The starting design is a 94-residue, three-helix minibinder against methylated-DNA--protein-cysteine methyltransferase, a DNA repair enzyme from Pseudomonadota.

Target: MSPVYYCYEDSPVGRLLMLCEAEKLTHLDFVVTQVAPRPDWILDENRPLFLQVKQALRDYFAGKRVCFDAIPFAPKGTAFQQRVWSALQQLAYGESTTYGELAQQIGQPKAVRAVGGAVGRNPISILIPCHRVLGKQRELTGFGGGLPIKRHLLQLEQIDYVDHGVEFVKPKHLKKYQQK

Starting design: GEPYTNEEFEELLRLKHELEIEYEEMAILADEVPDTEEGEELLELYKEFAFLVDMVRYPQVDITKENIKELMKDVKKLIKKIKKEKKKLKKELQ

This is the structural model for those sequences.
């Protein structure tokens, strides 16, 4: 079993955690403050892959139109998820799509619900650009990091979207898990 | 309330992974038939609970050990509902 290496990178949208195995990036996502890294992960801030990703992220947040093709990715997921994530990687900087269009792109136009699930499970945020997927009417919706982060990324890339002004969409069941 | 442990968080993530797989398989099958009220309800529940699990990781939400245990129980219930719907859909597509 390959060792898992990790490090952090600060950004305008918060602190990011990145993981790699066998010299390929497997995870890039926003830090959860209540949970420490797993004990079997190895901190290594100076791995060539991590330095490459850090530089690409710094260029991206500086407003440069970066291309992430040189970064080796190995996201873990089902074959269906892999098809969706591969299709997302074809979106260029400043381009957007919808869940329905993405389903058409992968040759499964009737699988819109399953596509939505796969987009939400993207393990490599920003570099696999799930933030570029909008609702059917191009509305700002659905994003694992939260709508404020998605809004920031869309604005950085100058992607037009419909904004209903909600910073945090409370799940209707949330209250059940906070009152006891 | 007591804070949850790394072990409890990892178990919740395992349940979320199971939920994701079961929903994906069901949704692929459900896309082969006309939309139903039950299908739409399961989609909304899936989206809601997947988002709830993600929110455990973010500072906007203060989740206790007791809260995580209740959430795990409810995710398991949703997984069972999805498995039942998958079985029904497989029969319809025979």
């Amino acid at each position: 079993m390959s060792p898992v290496y990790y490090c952090y990178e600060d950004s305008p949208v918060g602190r990011l955690l990145m993981l790699c195995e066998a010299e390929k990036l497997t995870h890039l996502d926003f830090v959860v403050t209540q949970v420490a890294p797993r004990p079997d992960w190895i901190l290594d801030e100076n791995r060539p892959l991590f330095l490459q990703v850090k530089q690409a992220l710094r260029d991206y947040f500086a407003g440069k139109r970066v291309c992430f093709d040189a970064i080796p990715f190995a996201p873990k997921g089902t074959a269906f998820q892999q098809r969706v994530w591969s299709a997302l990687q074809q979106l260029a900087y400043g381009e957007s799509t919808t869940y329905g269009e993405l389903a058409q792109q992968i040759g499964q136009p009737k699988a819109v619900r399953a596509v939505g699930g796969a987009v939400g499970r993207n393990p490599i945020s920003i570099l696999i650009p799930c933030h570029r997927v909008l609702g059917k009417q191009r509305e700002l919706t659905g994003f694992g990091g939260g709508l404020p982060i998605k809004r920031h990324l869309l604005q950085l890339e100058q992607i037009d979207y419909v904004d209903h002004g909600v910073e945090f969409v409370k799940p209707k069941h949330l209250k059940k898990y906070q009152q006891k | 309330g007591e804070p949850y442990t790394n072990e409890e968080f990892e178990e919740l993530l395992r349940l979320k992974h199971e939920l994701e797989i079961e929903y994906e398989e069901m949704a692929i099958l459900a896309d082969e038939v006309p939309d139903t009220e039950e299908g739409e309800e399961l989609l909304e529940l899936y989206k809601e609970f997947a988002f709830l699990v993600d929110m455990v990781r973010y500072p906007q939400v203060d989740i206790t050990k007791e809260n995580i245990k209740e959430l795990m129980k409810d995710v398991k219930k949703l997984i069972k509902k999805i498995k039942k719907e998958k079985k029904k859909l497989k029969k319809e597509l025979q």

All structures and binding effects here are computed, not measured. The binder's first helix runs past target Thr78, Phe80 and Lys110 to Ala114, and its acidic residues pair with target Arg38, Arg113 and Arg121. The second helix lies against target Phe168 to Tyr177, and the third meets target Lys176 and Tyr177. Substitutions are always in the binder, and each variant is compared with the working design, the best so far.

## Position 24

Binder Glu24 hydrogen-bonds to target Thr78 and rests against Thr78 and Phe80. Does changing glutamate 24 to methionine cost any binding?

Result: Yes, predicted binding drops, and no reliable pose emerges. Methionine cannot replace the carboxylate's hydrogen bond, which may explain the loss.

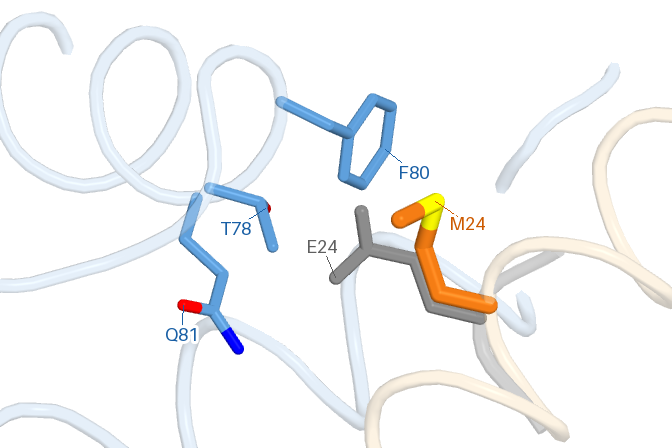
Glutamate 24 to methionine near target Thr78, Phe80 and Gln81, with the old side chain gray, the new one orange and target residues blue. Each close-up shows one of several predicted models, with close polar atoms joined by dashes; the discussion ignores those that don't recur across predictions.

## Positions 6 and 27

Binder Asn6 grazes target Val35, while Ala27 sits against target Arg113 and Ala114. Would asparagine 6 to methionine with alanine 27 to phenylalanine strengthen the grip?

Result: No, the modelled grip weakens and the placement is uncertain. A ring may not fit where a methyl group did, though either substitution could be responsible.

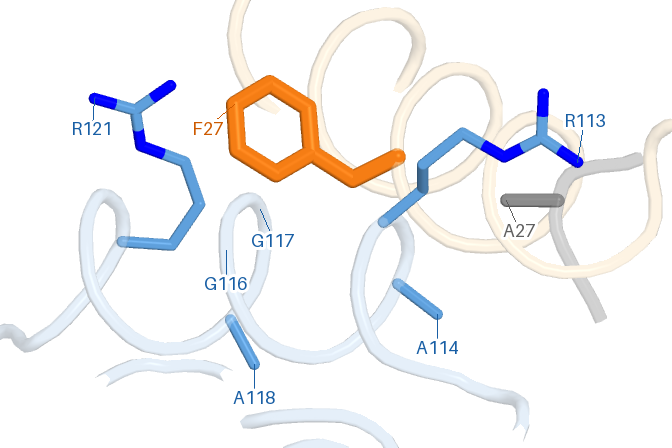
Alanine 27 to phenylalanine near target Arg113, Ala114 and Gly117.

## Positions 27 and 31

Beside Ala27, binder Asp31 touches target Lys110, hydrogen-bonds to the backbone of Ala111 and Val112, and forms a salt bridge with Arg113. In which direction do alanine 27 to phenylalanine and aspartate 31 to tryptophan push binding?

Result: Downward in the prediction, with no dependable pose. Crowding and the missing negative charge are both plausible causes.

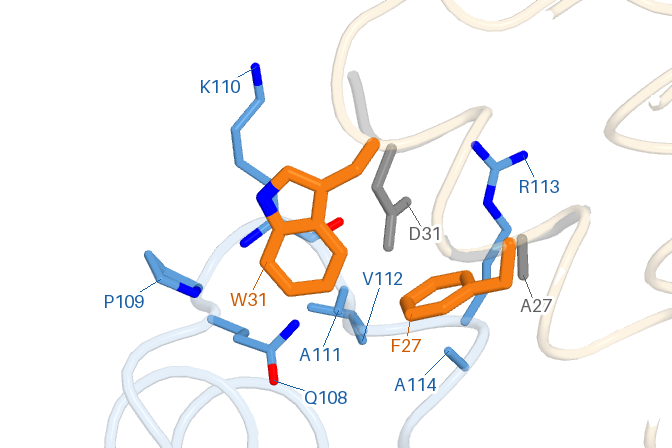
Alanine 27 to phenylalanine and aspartate 31 to tryptophan beside target Gln108 to Ala114.

## Position 31

Does aspartate 31 to arginine, reversing the charge that pairs with target Arg113, make this a weaker binder?

Result: Yes, it is predicted to be weaker, and its position is unresolved. Like tryptophan, arginine is bulky and probably cannot accept the backbone hydrogen bonds that aspartate does. It may also repel target Lys110 and Arg113.

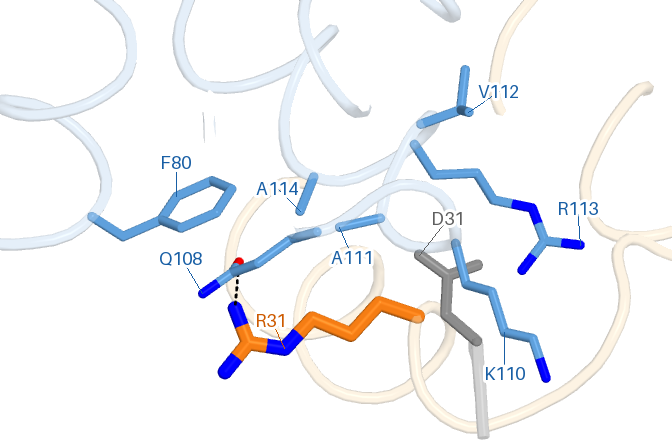
Aspartate 31 to arginine near target Lys110, Ala111, Val112 and Arg113.

## Positions 4 and 48

Binder Tyr4 brushes target Val35. Binder Glu48 lies on target Pro171 and hydrogen-bonds to the backbone of Lys172 and His173. What happens with tyrosine 4 to threonine and glutamate 48 to leucine?

Result: Predicted binding decreases, and no convincing pose appears. Leucine's side chain cannot form those hydrogen bonds, but its effect is not separated from the threonine's.

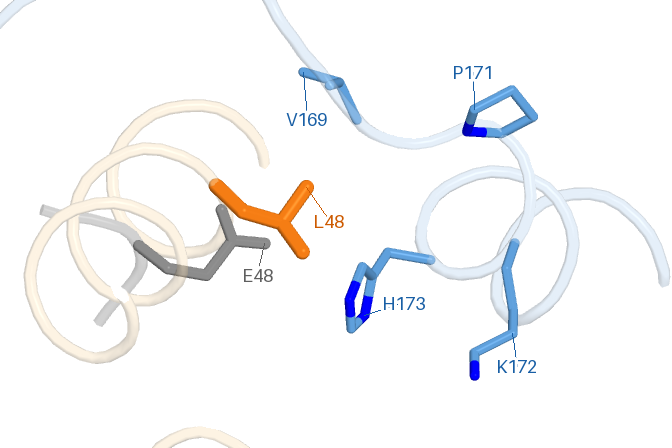
Glutamate 48 to leucine near target Pro171, Lys172 and His173.

## Positions 27 and 66

Binder Ala27 meets target Arg113 and Ala114 from within a helix, while Glu66, in a loop, just reaches target Lys180. Do alanine 27 to proline and glutamate 66 to lysine cost any binding?

Result: Yes, computed binding falls, without a trustworthy pose. Proline may distort the helix, and the charge reversal could also contribute.

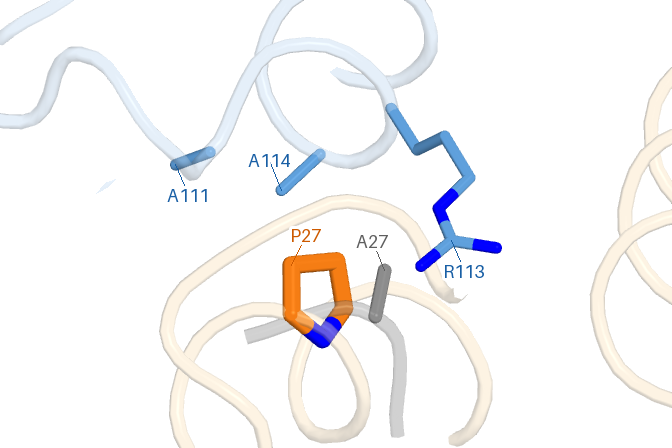
Alanine 27 to proline near target Ala111, Arg113 and Ala114.

## Position 43

Binder Leu43, on the second helix, leans on target Arg113. Would leucine 43 to arginine strengthen the grip?

Result: No, predicted binding stays roughly where it was. The pose is too uncertain to show how the two arginines would coexist, and the starting design remains the working design.

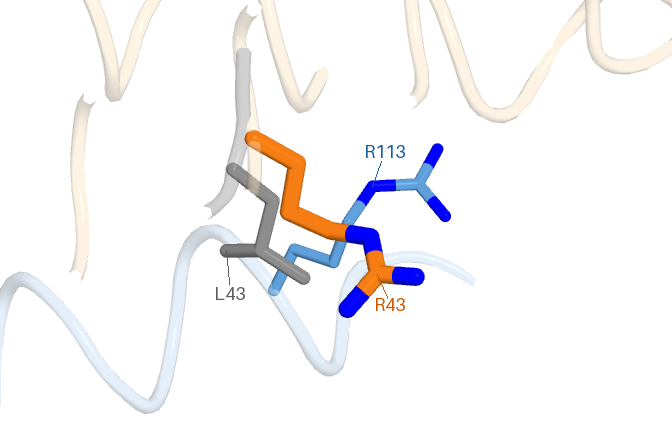
Leucine 43 to arginine beside target Arg113.

## Positions 9 and 49

Binder Phe9 touches target Val35, and Phe49 touches target Tyr177. In which direction do phenylalanine 9 to tyrosine and phenylalanine 49 to tryptophan push binding?

Result: Sharply upward in the prediction, and this variant becomes the working design. The binder shifts, bringing Tyr9 against target Arg38 and Trp49 against target Gly117 and Arg121. Binder Tyr4 gains a hydrogen bond to target Arg38 as Glu10 loses its salt bridge there, and binder Lys16 leaves the like-charged target Arg121. A broad indole plausibly suits the surface over a glycine and alongside an arginine, but neither substitution can be credited alone.

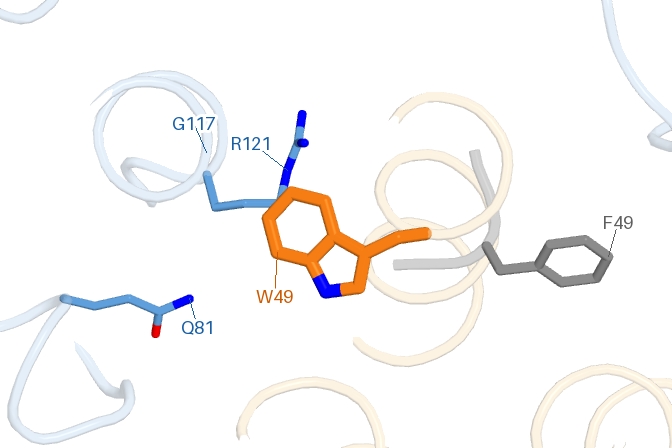
Phenylalanine 49 to tryptophan near target Gln81, Gly117 and Arg121.

## Position 62

In the working design, the binder's loop residue Asp62 hydrogen-bonds to the backbone of target Ala36. Does aspartate 62 to asparagine make this a weaker binder?

Result: No, a stronger one by prediction, so Asn62 is carried forward with Tyr9 and Trp49. Asn62 only skims target Val35, but the binder moves again: Lys47 settles on target Phe168 and Pro171, and Glu48 on Pro171. The gain may come from this reseating, since the local contacts do not explain it.

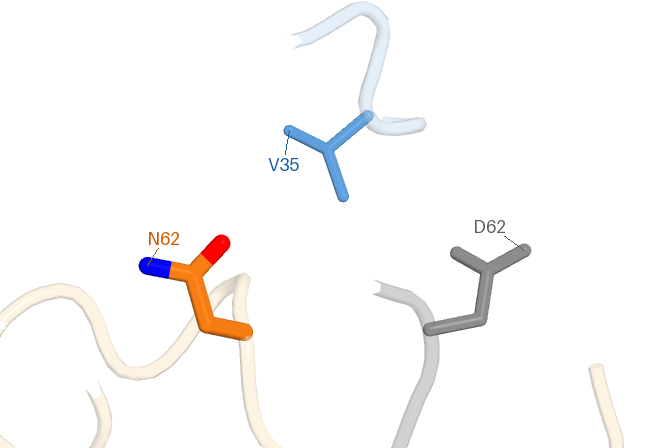
Aspartate 62 to asparagine near target Val35.

## Positions 20 and 55

Binder Glu20 now rests on target Thr78 and hydrogen-bonds to Gln81, while Met55 lies against target Tyr177. What follows from glutamate 20 to serine with methionine 55 to asparagine?

Result: Modelled binding decreases. Ser20 hardly reaches its former partners, Asn55 makes no lasting target contact, and the shifted binder loses the hydrogen bond from Glu48 to target His173. Both replacements seem too short to keep the old contacts, though this pair cannot show which matters.

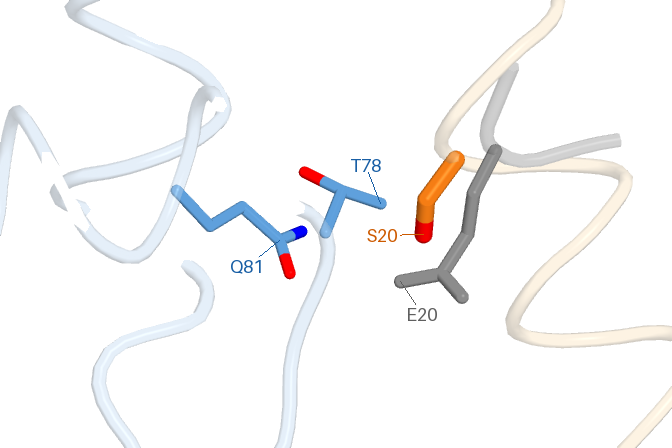
Glutamate 20 to serine near target Thr78 and Gln81, in the variant with Asn55.

## Positions 20 and 39

Binder Gly39 has no steady contact with the target, unlike Glu20 at target Thr78 and Gln81. Do glutamate 20 to serine and glycine 39 to aspartate cost any binding?

Result: No, predicted binding roughly holds, and the working design is kept. Asp39 stays clear of the target and Ser20 again falls short, but binder His17 reaches target Thr78 and binder Thr36 hydrogen-bonds to target Arg113. These contacts may compensate, and Glu20 appears dispensable in this setting.

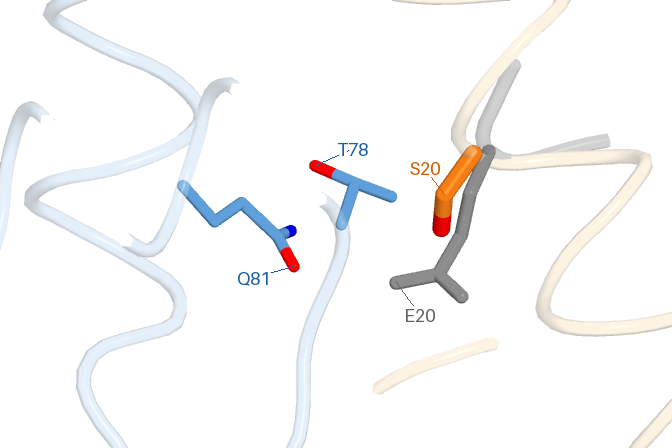
Glutamate 20 to serine near target Thr78 and Gln81, in the variant with Asp39.

## Positions 66 and 67

In the loop before the third helix, binder Glu66 now makes no persistent target contact, while Asn67 lies against target Tyr177. Would glutamate 66 to lysine with asparagine 67 to glycine strengthen the grip?

Result: No, the computed grip weakens. Lys66 finds no partner, Gly67 scarcely meets the tyrosine, and binder Glu48 loses contacts with target Pro171 and His173 as the pose changes. Reduced packing or the added positive charge could be responsible.

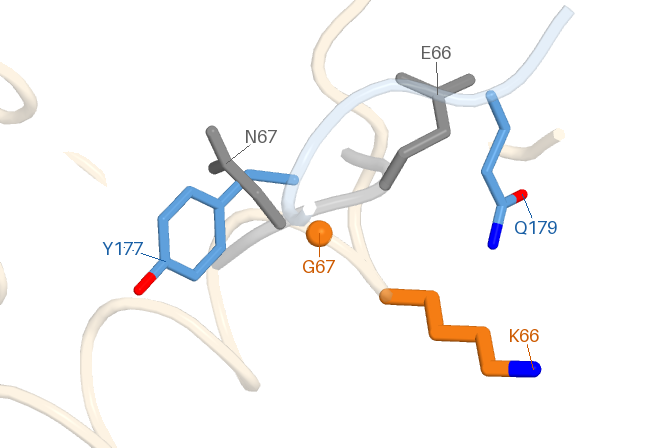
Glutamate 66 to lysine and asparagine 67 to glycine, with target Tyr177 and Gln179.

## Positions 50 and 59

Binder Ala50 lightly touches target Arg121, and Pro59 nestles against target Leu19, His27 and Trp41. In which direction do alanine 50 to valine and proline 59 to glycine push binding?

Result: Steeply downward in the prediction. The binder shifts, and although Val50 packs against target Arg121, Gly59 merely grazes target Thr33, Val35 and Ala36. Losing proline's ring probably removes packing and loosens the loop, but the valine may share the blame.

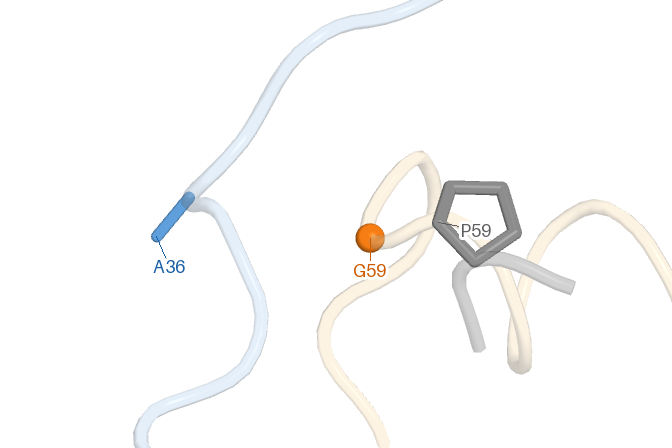
Proline 59 to glycine near target Ala36.

## Position 55

Does methionine 55 to asparagine alone, changing a residue that lies on target Tyr177, make this a weaker binder?

Result: Yes, much weaker by prediction. Asn55 again has no steady target contact, and in the altered pose binder Asp54 loses its salt bridge to target Arg121. A long nonpolar side chain seems to suit the tyrosine ring better than a short amide. This substitution could account for the earlier loss with Ser20, though why that pair suffers less is unclear.

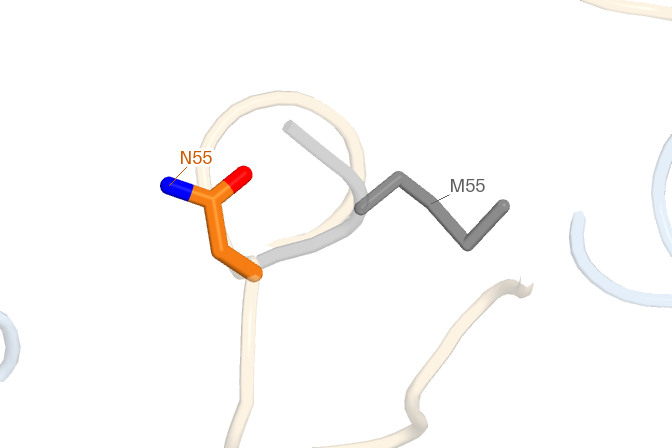
Methionine 55 to asparagine, with no target residue near enough to draw.

## Position 66

Binder Glu66 has no regular partner on the target. What happens with glutamate 66 to lysine alone?

Result: Predicted binding decreases greatly. Lys66 has no partner either, yet binder Tyr58 loses target Leu19 and Glu21, and binder Glu20 loses target Thr78. Local contacts do not explain this. One possibility is that positive charge is unwelcome near the target's lysine-rich tail. The two earlier losses involving Lys66 therefore cannot simply be assigned to Pro27 or Gly67.

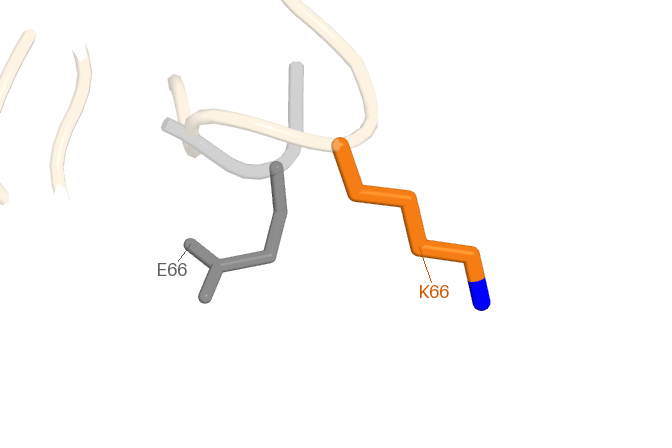
Glutamate 66 to lysine, with no target residue near enough to draw.

## What this target wants

The best design carries phenylalanine 9 to tyrosine, phenylalanine 49 to tryptophan and aspartate 62 to asparagine. It is predicted to bind far better than the start, with a confidently modelled interface.

Final design: GEPYTNEEYEELLRLKHELEIEYEEMAILADEVPDTEEGEELLELYKEWAFLVDMVRYPQVNITKENIKELMKDVKKLIKKIKKEKKKLKKELQ

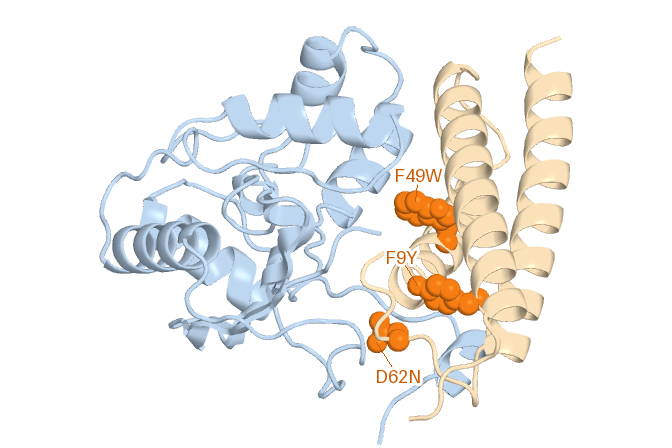
The final complex, with the target pale blue, the binder pale orange and the side chains that differ from the start as orange spheres.

On the binder's first helix, the predictions favor hydrogen-bonding Glu24 at target Thr78 and compact, acidic Asp31 at target Val112 and Arg113. Small Ala27 also seems preferred, although it is only changed in pairs, whereas Glu20 appears replaceable.

On the second helix, they favor nonpolar Met55 at target Tyr177 and, less certainly, polar Glu48 at target His173. Aromatic Trp49 over target Gly117 and Arg121 is favored together with Tyr9. In the following loop, they support neutral Asn62 and probably rigid Pro59 at target Leu19, His27 and Trp41. Binder Asp54, Glu70 and Asp74 supply modelled salt bridges to target Arg121 and Lys176, but no variant tests them.

The predictions argue against positive charge at binder positions 31 and 66 and a short polar residue at 55. More tentatively, they discourage bulk or proline at 27 and glycine at 59.